# A helical minibinder against a bacterial DUF4440 protein

## The starting design

The target is a bacterial DUF4440 domain-containing protein. The structures and binding effects described here all come from computation, not measurement.

Target sequence: MNQSTEAAKIPMRFQEAWNTHDMDAFGRLFHPDATFVNRFGSYWRGVNQIVTGHTGIHATIYRDSTLENDAPDVDTIADNAAILHFWSRLSAGDAHPAGPHQIDTLILAVVTLREGEWRIQALENVTLTNPMTGAVRLRS

Starting binder: NEFADRAREYLIRFINTDDEEEQKEIMKELIEDFRKNGGRTEEDRDLLDKALQKMMVEFMRKR

Predicted complex (target, then binder):
């Protein structure tokens, strides 16, 4: 089994779980002891905190949102570990109080193979900003 | 940023109560304030998102 091929599928699986807004599927992306830093700097330790951190927004302001993830840059660091970098575009819809809009982020994810399953071990999500002003911006 | 100050105040009020109906009302007040007084700037939108997400996490933790 090609391990870099399986690790590279994680951004698509993340996108699919997000776009169905299925928090059980979302939780299965992560190892039980995974960590997550969202684009606001909230730091969650363990899959339960990660799911709790997402459940409210998927039921409310992001219930009609979608992600569009690029194919990742994959850096294999061991037979059972890789570092992914991939661009992610979040499209918020009418459920959001501010109306439809988009946010681009660069996701770093450390993914590991444990007990036959590739899952996210650590994720950090960085909002794309203008370095001169700090303002949020889109890639193009 | 006046909205930033108010968003923090809404969040503090939210955290300081365990009453579910009061918590829901505070979230509604924040959204209404954003719609009436907040701009269409990306900064105000991000402040709204940050406050709502923290409120929702706190609300879900207690349930």
């Amino acid at each position: 089994m090609n391990q870099s091929t399986e690790a590279a599928k994680i951004p698509m699986r993340f996108q699919e779980a997000w776009n169905t807004h299925d928090m059980d599927a979302f939780g299965r992306l992560f190892h039980p002891d995974a960590t997550f830093v969202n684009r606001f700097g909230s730091y969650w330790r363990g899959v339960n905190q990660i799911v709790t951190g997402h459940t409210g927004i998927h039921a409310t302001i992001y219930r009609d949102s979608t992600l569009e993830n690029d194919a990742p840059d994959v850096d294999t660091i061991a037979d059972n570990a890789a570092i992914l970098h991939f661009w992610s575009r979040l499209s918020a819809g009418d459920a959001h109080p501010a109306g439809p809009h988009q946010i681009d982020t660069l996701i770093l994810a450390v993914v590991t193979l444990r007990e036959g399953e590739w899952r996210i071990q650590a994720l950090e999500n960085v909002t794309l900003t203008n370095p001169m002003t700090g303002a949020v911006r889109l890639r193009s | 940023n006046e909205f930033a100050d108010r968003a923090r105040e809404y969040l503090i009020r939210f955290i300081n109560t365990d009453d579910e109906e009061e918590q829901k009302e505070i979230m509604k007040e924040l959204i209404e304030d954003f719609r009436k007084n907040g701009g269409r700037t990306e900064e105000d939108r991000d402040l709204l998102d940050k406050a709502l997400q923290k409120m929702m996490v706190e609300f879900m933790r207690k349930r």

The binder lays helix 3 across the target. Near one end, binder D46 and D49 form salt bridges with target R39, beside target F40. Farther along, binder M56, V57 and M60 rest on the target helix that carries G53, G56 and I57. Helix 2 contributes I31 and F34, which meet the target loop containing P97 and A98.

Each trial makes one or more swaps in the reference, meaning the best design so far, and is compared with it. The starting design is the first reference.

## Helix 2 and the target's P97 loop

Trial 1 is E32A, at a helix 2 glutamate with no steady target contact. Predicted binding is essentially unchanged, and the reference stays. Alanine makes no steady contact either, which probably explains the tolerance. Elsewhere, binder Q53 trades its hydrogen bond to target N38 for contact with target F40.

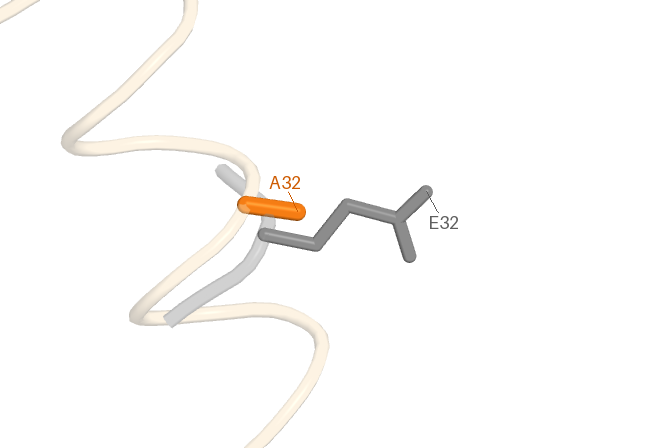
Binder swap E32A, with the old side chain gray and the new one orange; target residues, blue in these close-ups, are too distant to appear here. These views use one predicted model apiece and draw its polar contacts as dashes; some don't hold up in repeat predictions, and the text doesn't count them.

Trial 2, F34N, replaces a ring that rests on target A98. Predicted affinity falls sharply. Asparagine keeps no steady contact with the target, and a small polar group is likely a poor substitute for a broad ring against this nonpolar stretch of loop.

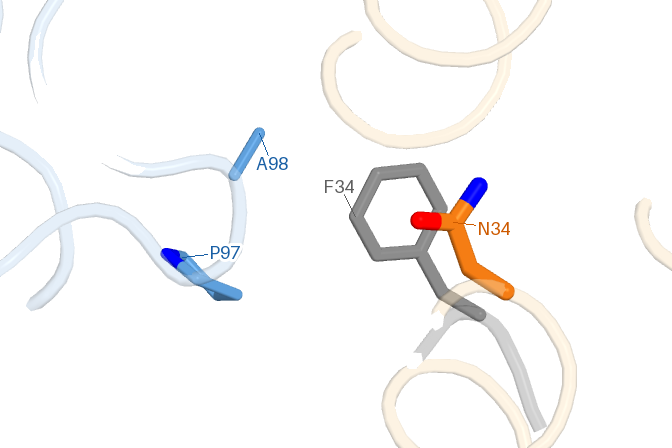
F34N beside target P97 and A98.

## The first half of helix 3

Trial 3 combines R45E and Q53R. In the reference, R45 lies against target A98 and H101, while Q53 hydrogen-bonds to target N38 and touches target I57. The variant is far less likely to bind, by the model, and has no reliable placement on the target. Reversing one charge and introducing another could each be disruptive, and this trial cannot separate them.

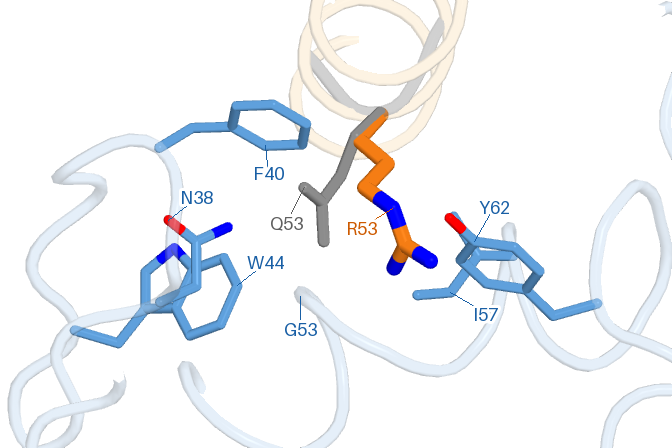
Q53R, overlaid on the reference pose, among target N38, F40, W44, G53, I57 and Y62.

In trial 4, D46L and D49E change the aspartates that pair with target R39 and touch target F40. D49 also sits against target H96 and hydrogen-bonds to it and to target Y62. Predicted binding is much weaker, and the model settles on no clear pose. Leucine cannot form a salt bridge, and the longer glutamate may overshoot the partners of D49, so either could be responsible.

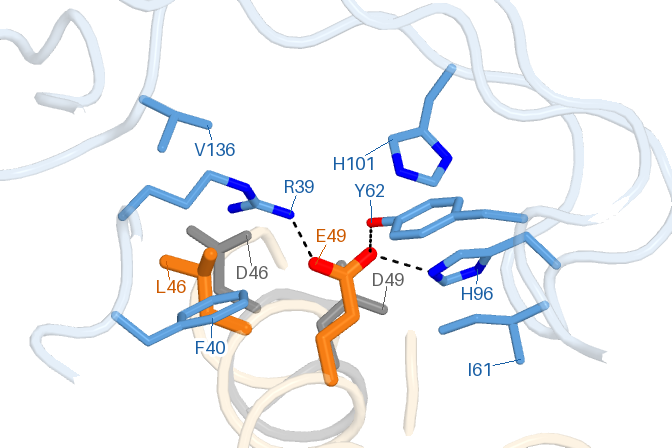
D46L and D49E near target R39, F40, I61, Y62, H96, H101 and V136.

Trial 5 pairs L48K with K50W, where the leucine contacts target P97 and the lysine target F40. Together they are predicted to weaken binding greatly, leaving the binder's position uncertain. A charge against proline or a bulky indole against phenylalanine might be at fault, but there are no dependable contacts to judge from.

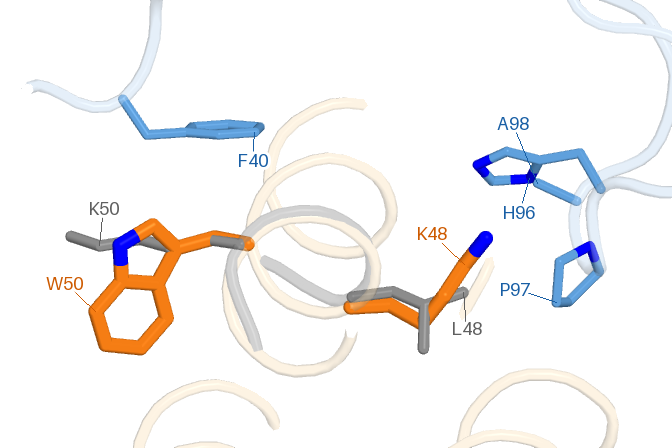
L48K and K50W, overlaid on the reference pose, with target F40, H96, P97 and A98.

Trial 6, R45S, shortens the side chain lying along target A98 and H101. Predicted affinity falls. Serine only grazes target A98 and no longer reaches H101, suggesting that arginine's length provides useful packing.

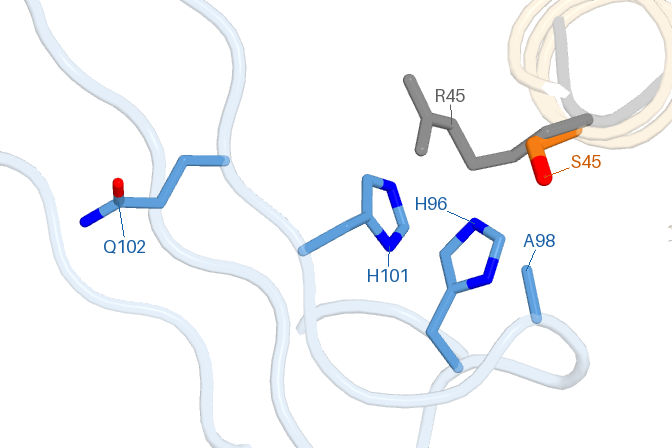
R45S near target H96, A98, H101 and Q102.

Trial 7 makes R45E alone, putting an acid in place of that same arginine. Predicted binding is far weaker, with no trustworthy pose. This swap is therefore enough to account for trial 3, and the effect of Q53R remains unknown. Since glutamate fares worse than serine, negative charge probably adds a penalty beyond the lost reach.

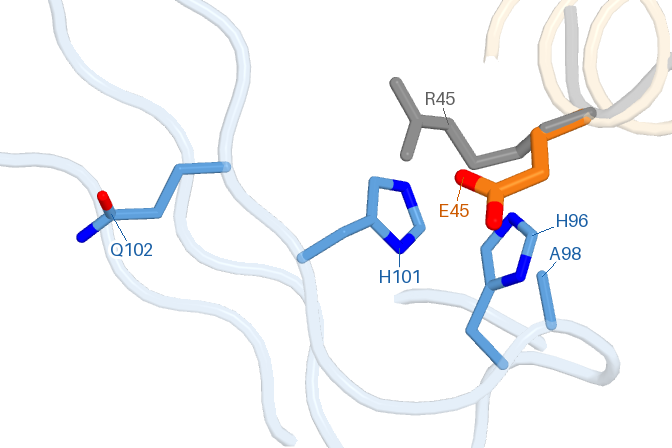
R45E, overlaid on the reference pose, near target H96, A98, H101 and Q102.

## The middle of helix 3 and the flanking loops

Trial 8, Q53F, replaces the glutamine that hydrogen-bonds to target N38 and touches target I57. By the model, the variant is less likely to bind. The ring does fit against target F40, W44, I57 and Y62, and nearby binder residues shift their contacts, but it cannot make the hydrogen bond. Covering polar groups without offering them a partner may cost more than the added packing returns.

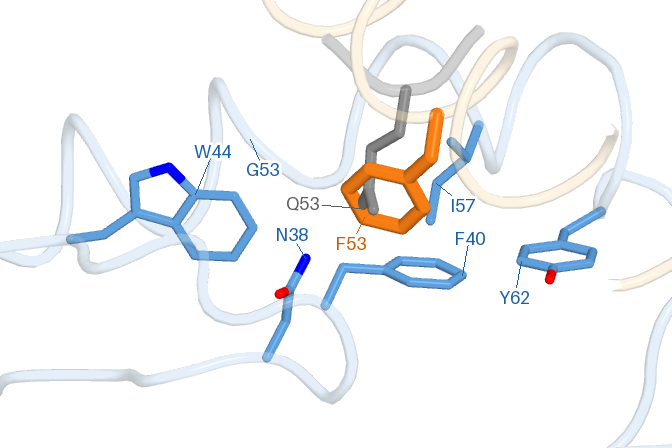
Q53F among target N38, F40, W44, G53, I57 and Y62.

Trial 9 brings together R35F and E42G. R35, on helix 2, just brushes target P97, while E42, early in helix 3, rests on target V136. Predicted affinity drops steeply. F35 now lies against target P97, but binder L48 loses its contact there and G42 has no steady partner. The ring may displace L48, or glycine may loosen the helix; neither swap is tested alone.

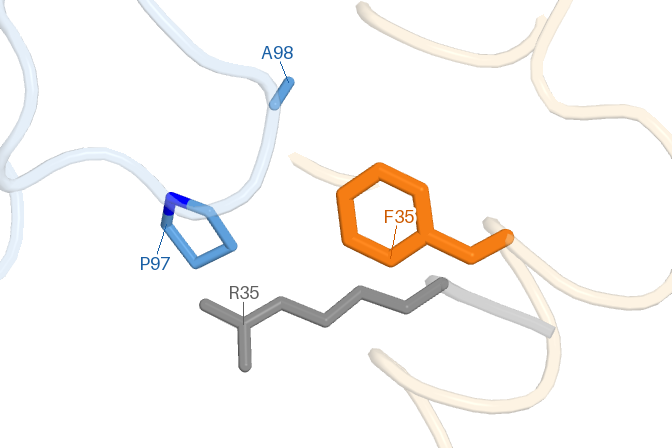
R35F beside target P97 and A98.

Trial 10 is M56I, at a methionine spanning target G56, I57 and T60. Predicted binding is stronger, and this variant becomes the reference. Isoleucine keeps target G56 and I57 and exchanges T60 for I61. Binder L52 now meets target P97, while binder Q53 touches target F40 and switches its hydrogen bond from target N38 to Y62. Binder D46 loses contact with target F40. A compact, less flexible side chain plausibly seats the helix better against the target's isoleucines.

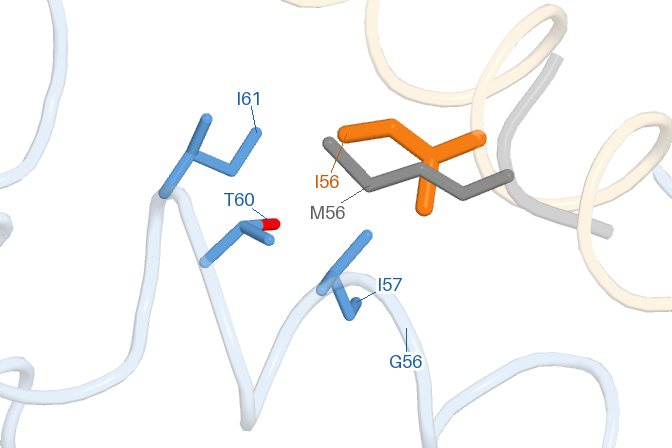
M56I against target G56, I57, T60 and I61.

## Around target P97 and H96

Trial 11 introduces I31V and F34V, shrinking the residues that touch target P97 and A98 respectively. The pair is predicted to weaken binding severely. Both valines still touch target P97, and V34 also meets A98, so lost contacts do not explain the result. Smaller side chains may fill the space less well or give helix 2 less support.

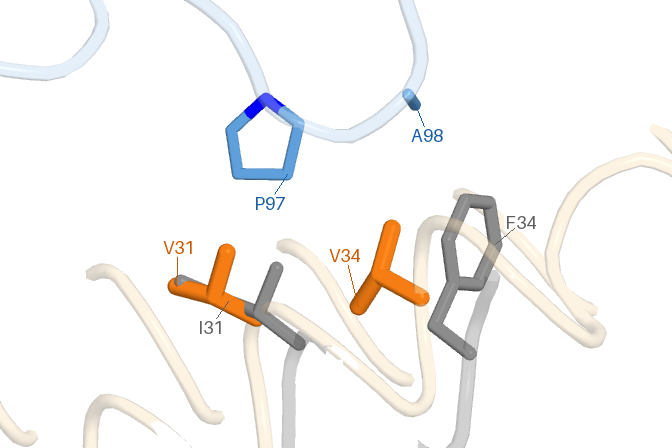
I31V and F34V beside target P97 and A98.

Trial 12, L48V, trims a leucine that contacts both target P97 and A98 in the current reference. Predicted affinity falls. Valine holds no steady contact, apparently because it is too short to reach the loop.

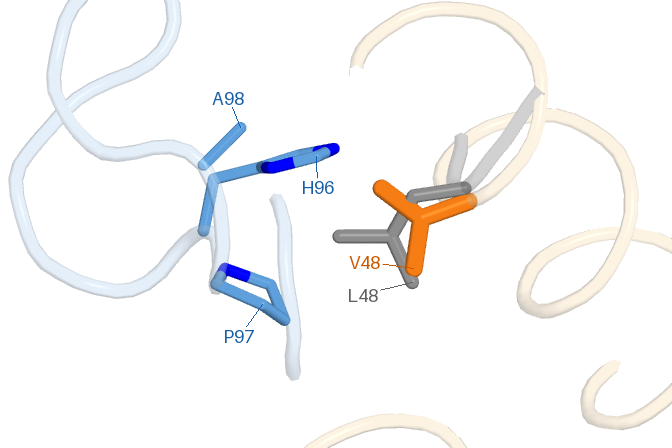
L48V near target H96, P97 and A98.

Trial 13 combines D49A and K50Y. Both original residues touch target F40, and D49 also bonds with target R39, Y62 and H96. The model rates this variant far less likely to bind. Y50 keeps the contact with target F40, whereas A49 only skims target R39, F40 and H96. The missing salt bridge and hydrogen bonds are the likeliest cause, though tyrosine may contribute.

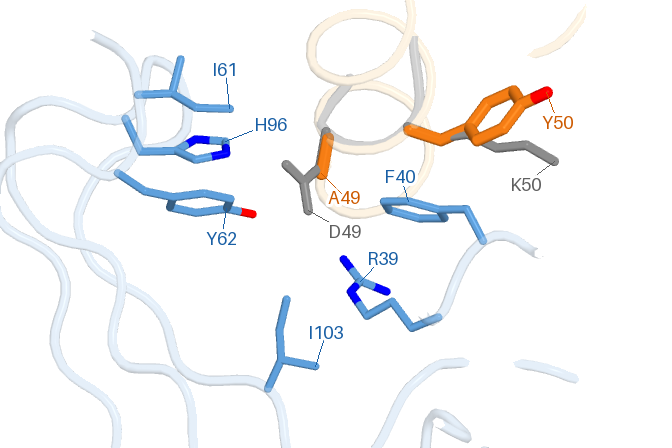
D49A and K50Y with target R39, F40, I61, Y62, H96 and I103.

Trial 14, F34Y, adds a hydroxyl to the ring resting on target A98. Predicted affinity rises, and Y34 joins I56 in the reference. Tyrosine touches the same residue and makes no new hydrogen bond to the target, so the contacts leave the gain unexplained. Taken with the asparagine and valine variants, it suggests that this position favors an aromatic ring.

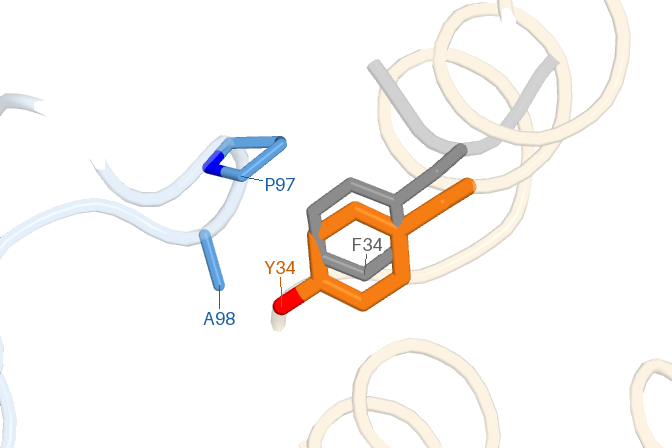
F34Y beside target P97 and A98.

## The ends of helix 3

Trial 15 makes D46E and V57Y. D46 pairs with target R39 and now touches target V136, while V57 contacts target G53. The combination is predicted to strengthen binding, and both swaps enter the reference. E46 keeps the aspartate's partners. Y57 extends across target W44, T52 and G53, and binder M60 gains contact with target T55. Glycine leaves room for a ring, so broader packing is a plausible explanation, but the gain cannot be assigned to either swap alone.

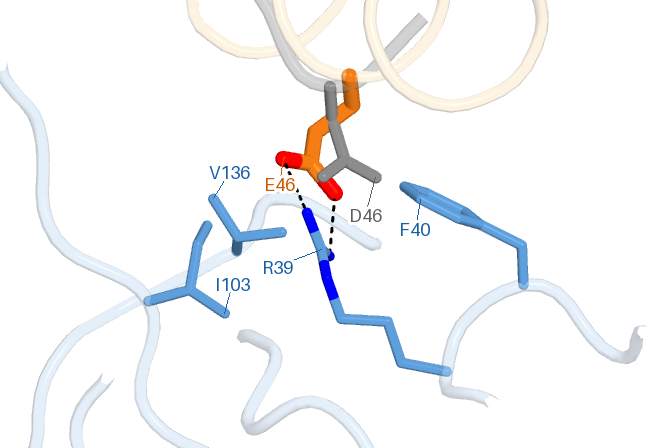
D46E near target R39, F40, I103 and V136.

Trial 16, E42Y, changes the glutamate resting on target V136. Predicted binding holds about level, so the reference is retained. Tyrosine makes the same contact, suggesting that this edge of the interface does not depend on the charge.

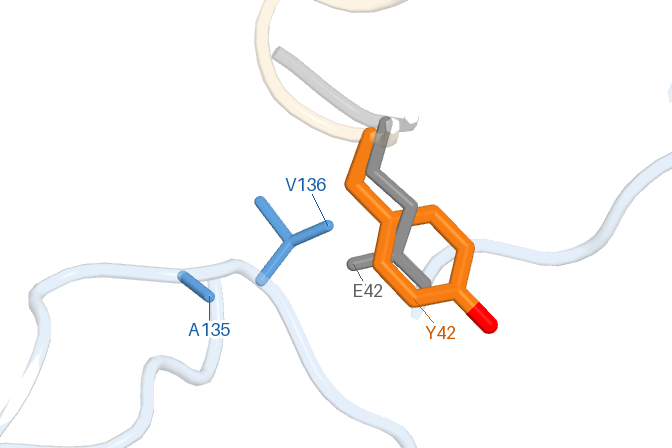
E42Y beside target A135 and V136.

Trial 17, E46L, replaces the acid that pairs with target R39 and touches target V136. Predicted binding is weaker. Leucine keeps the contact with V136 but forms no salt bridge, which points to charge as the useful feature. This swap resembles half of trial 4, though the milder loss here is in a different reference.

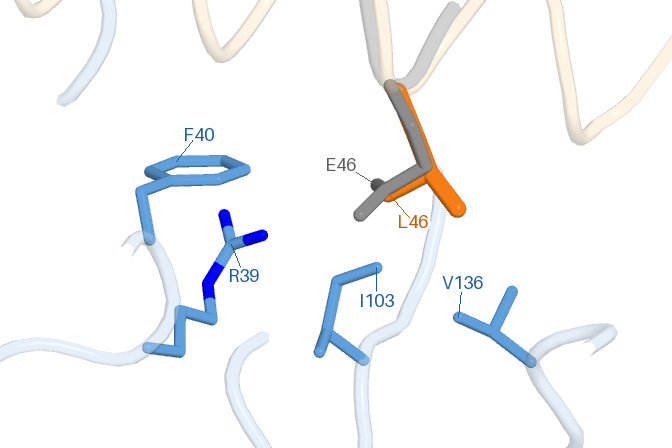
E46L near target R39, F40, I103 and V136.

## The resulting design

The best design comes from trial 15 and carries F34Y, D46E, M56I and V57Y. Its interface is confidently modelled, and its predicted binding is far stronger than that of the start.

Final binder: NEFADRAREYLIRFINTDDEEEQKEIMKELIEDYRKNGGRTEEDRELLDKALQKMIYEFMRKR

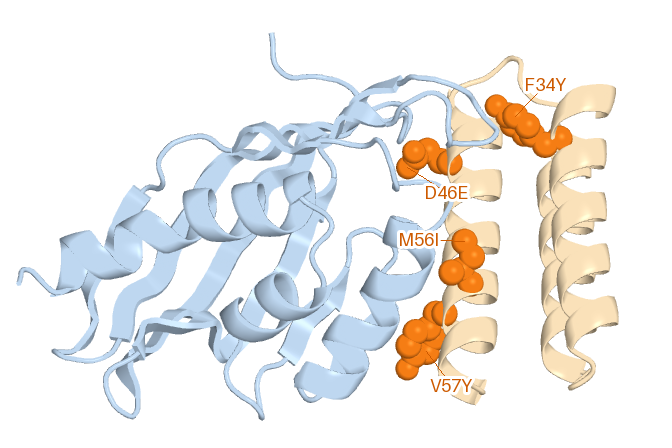
The final complex, with the target pale blue, the binder pale orange and the side chains that differ from the start shown as orange spheres.

## What the target wants

The predictions favor a polar center with close packing on either side. At the center, binder positions 46 and 49 supply acids to target R39. Aspartate or glutamate serves at 46. Aspartate at 49 also hydrogen-bonds to target Y62 and H96, and both variants that replace it fare badly, though each carries another swap. At binder position 53, hydrogen-bonding glutamine is preferred to phenylalanine.

Against the target's P97 loop and nearby H101, the model favors an aromatic ring at binder position 34, with tyrosine the best tried, along with leucine at 48 and arginine at 45. Against the target's helix, it favors isoleucine at binder position 56. Tyrosine at 57 also fits there, although it is tested only alongside D46E.

Binder position 32 tolerates alanine, and 42 tolerates tyrosine. The predictions argue against shortening the side chains facing the P97 loop, placing an acid at 45, or trading a salt bridge or hydrogen bond at the center for nonpolar contact.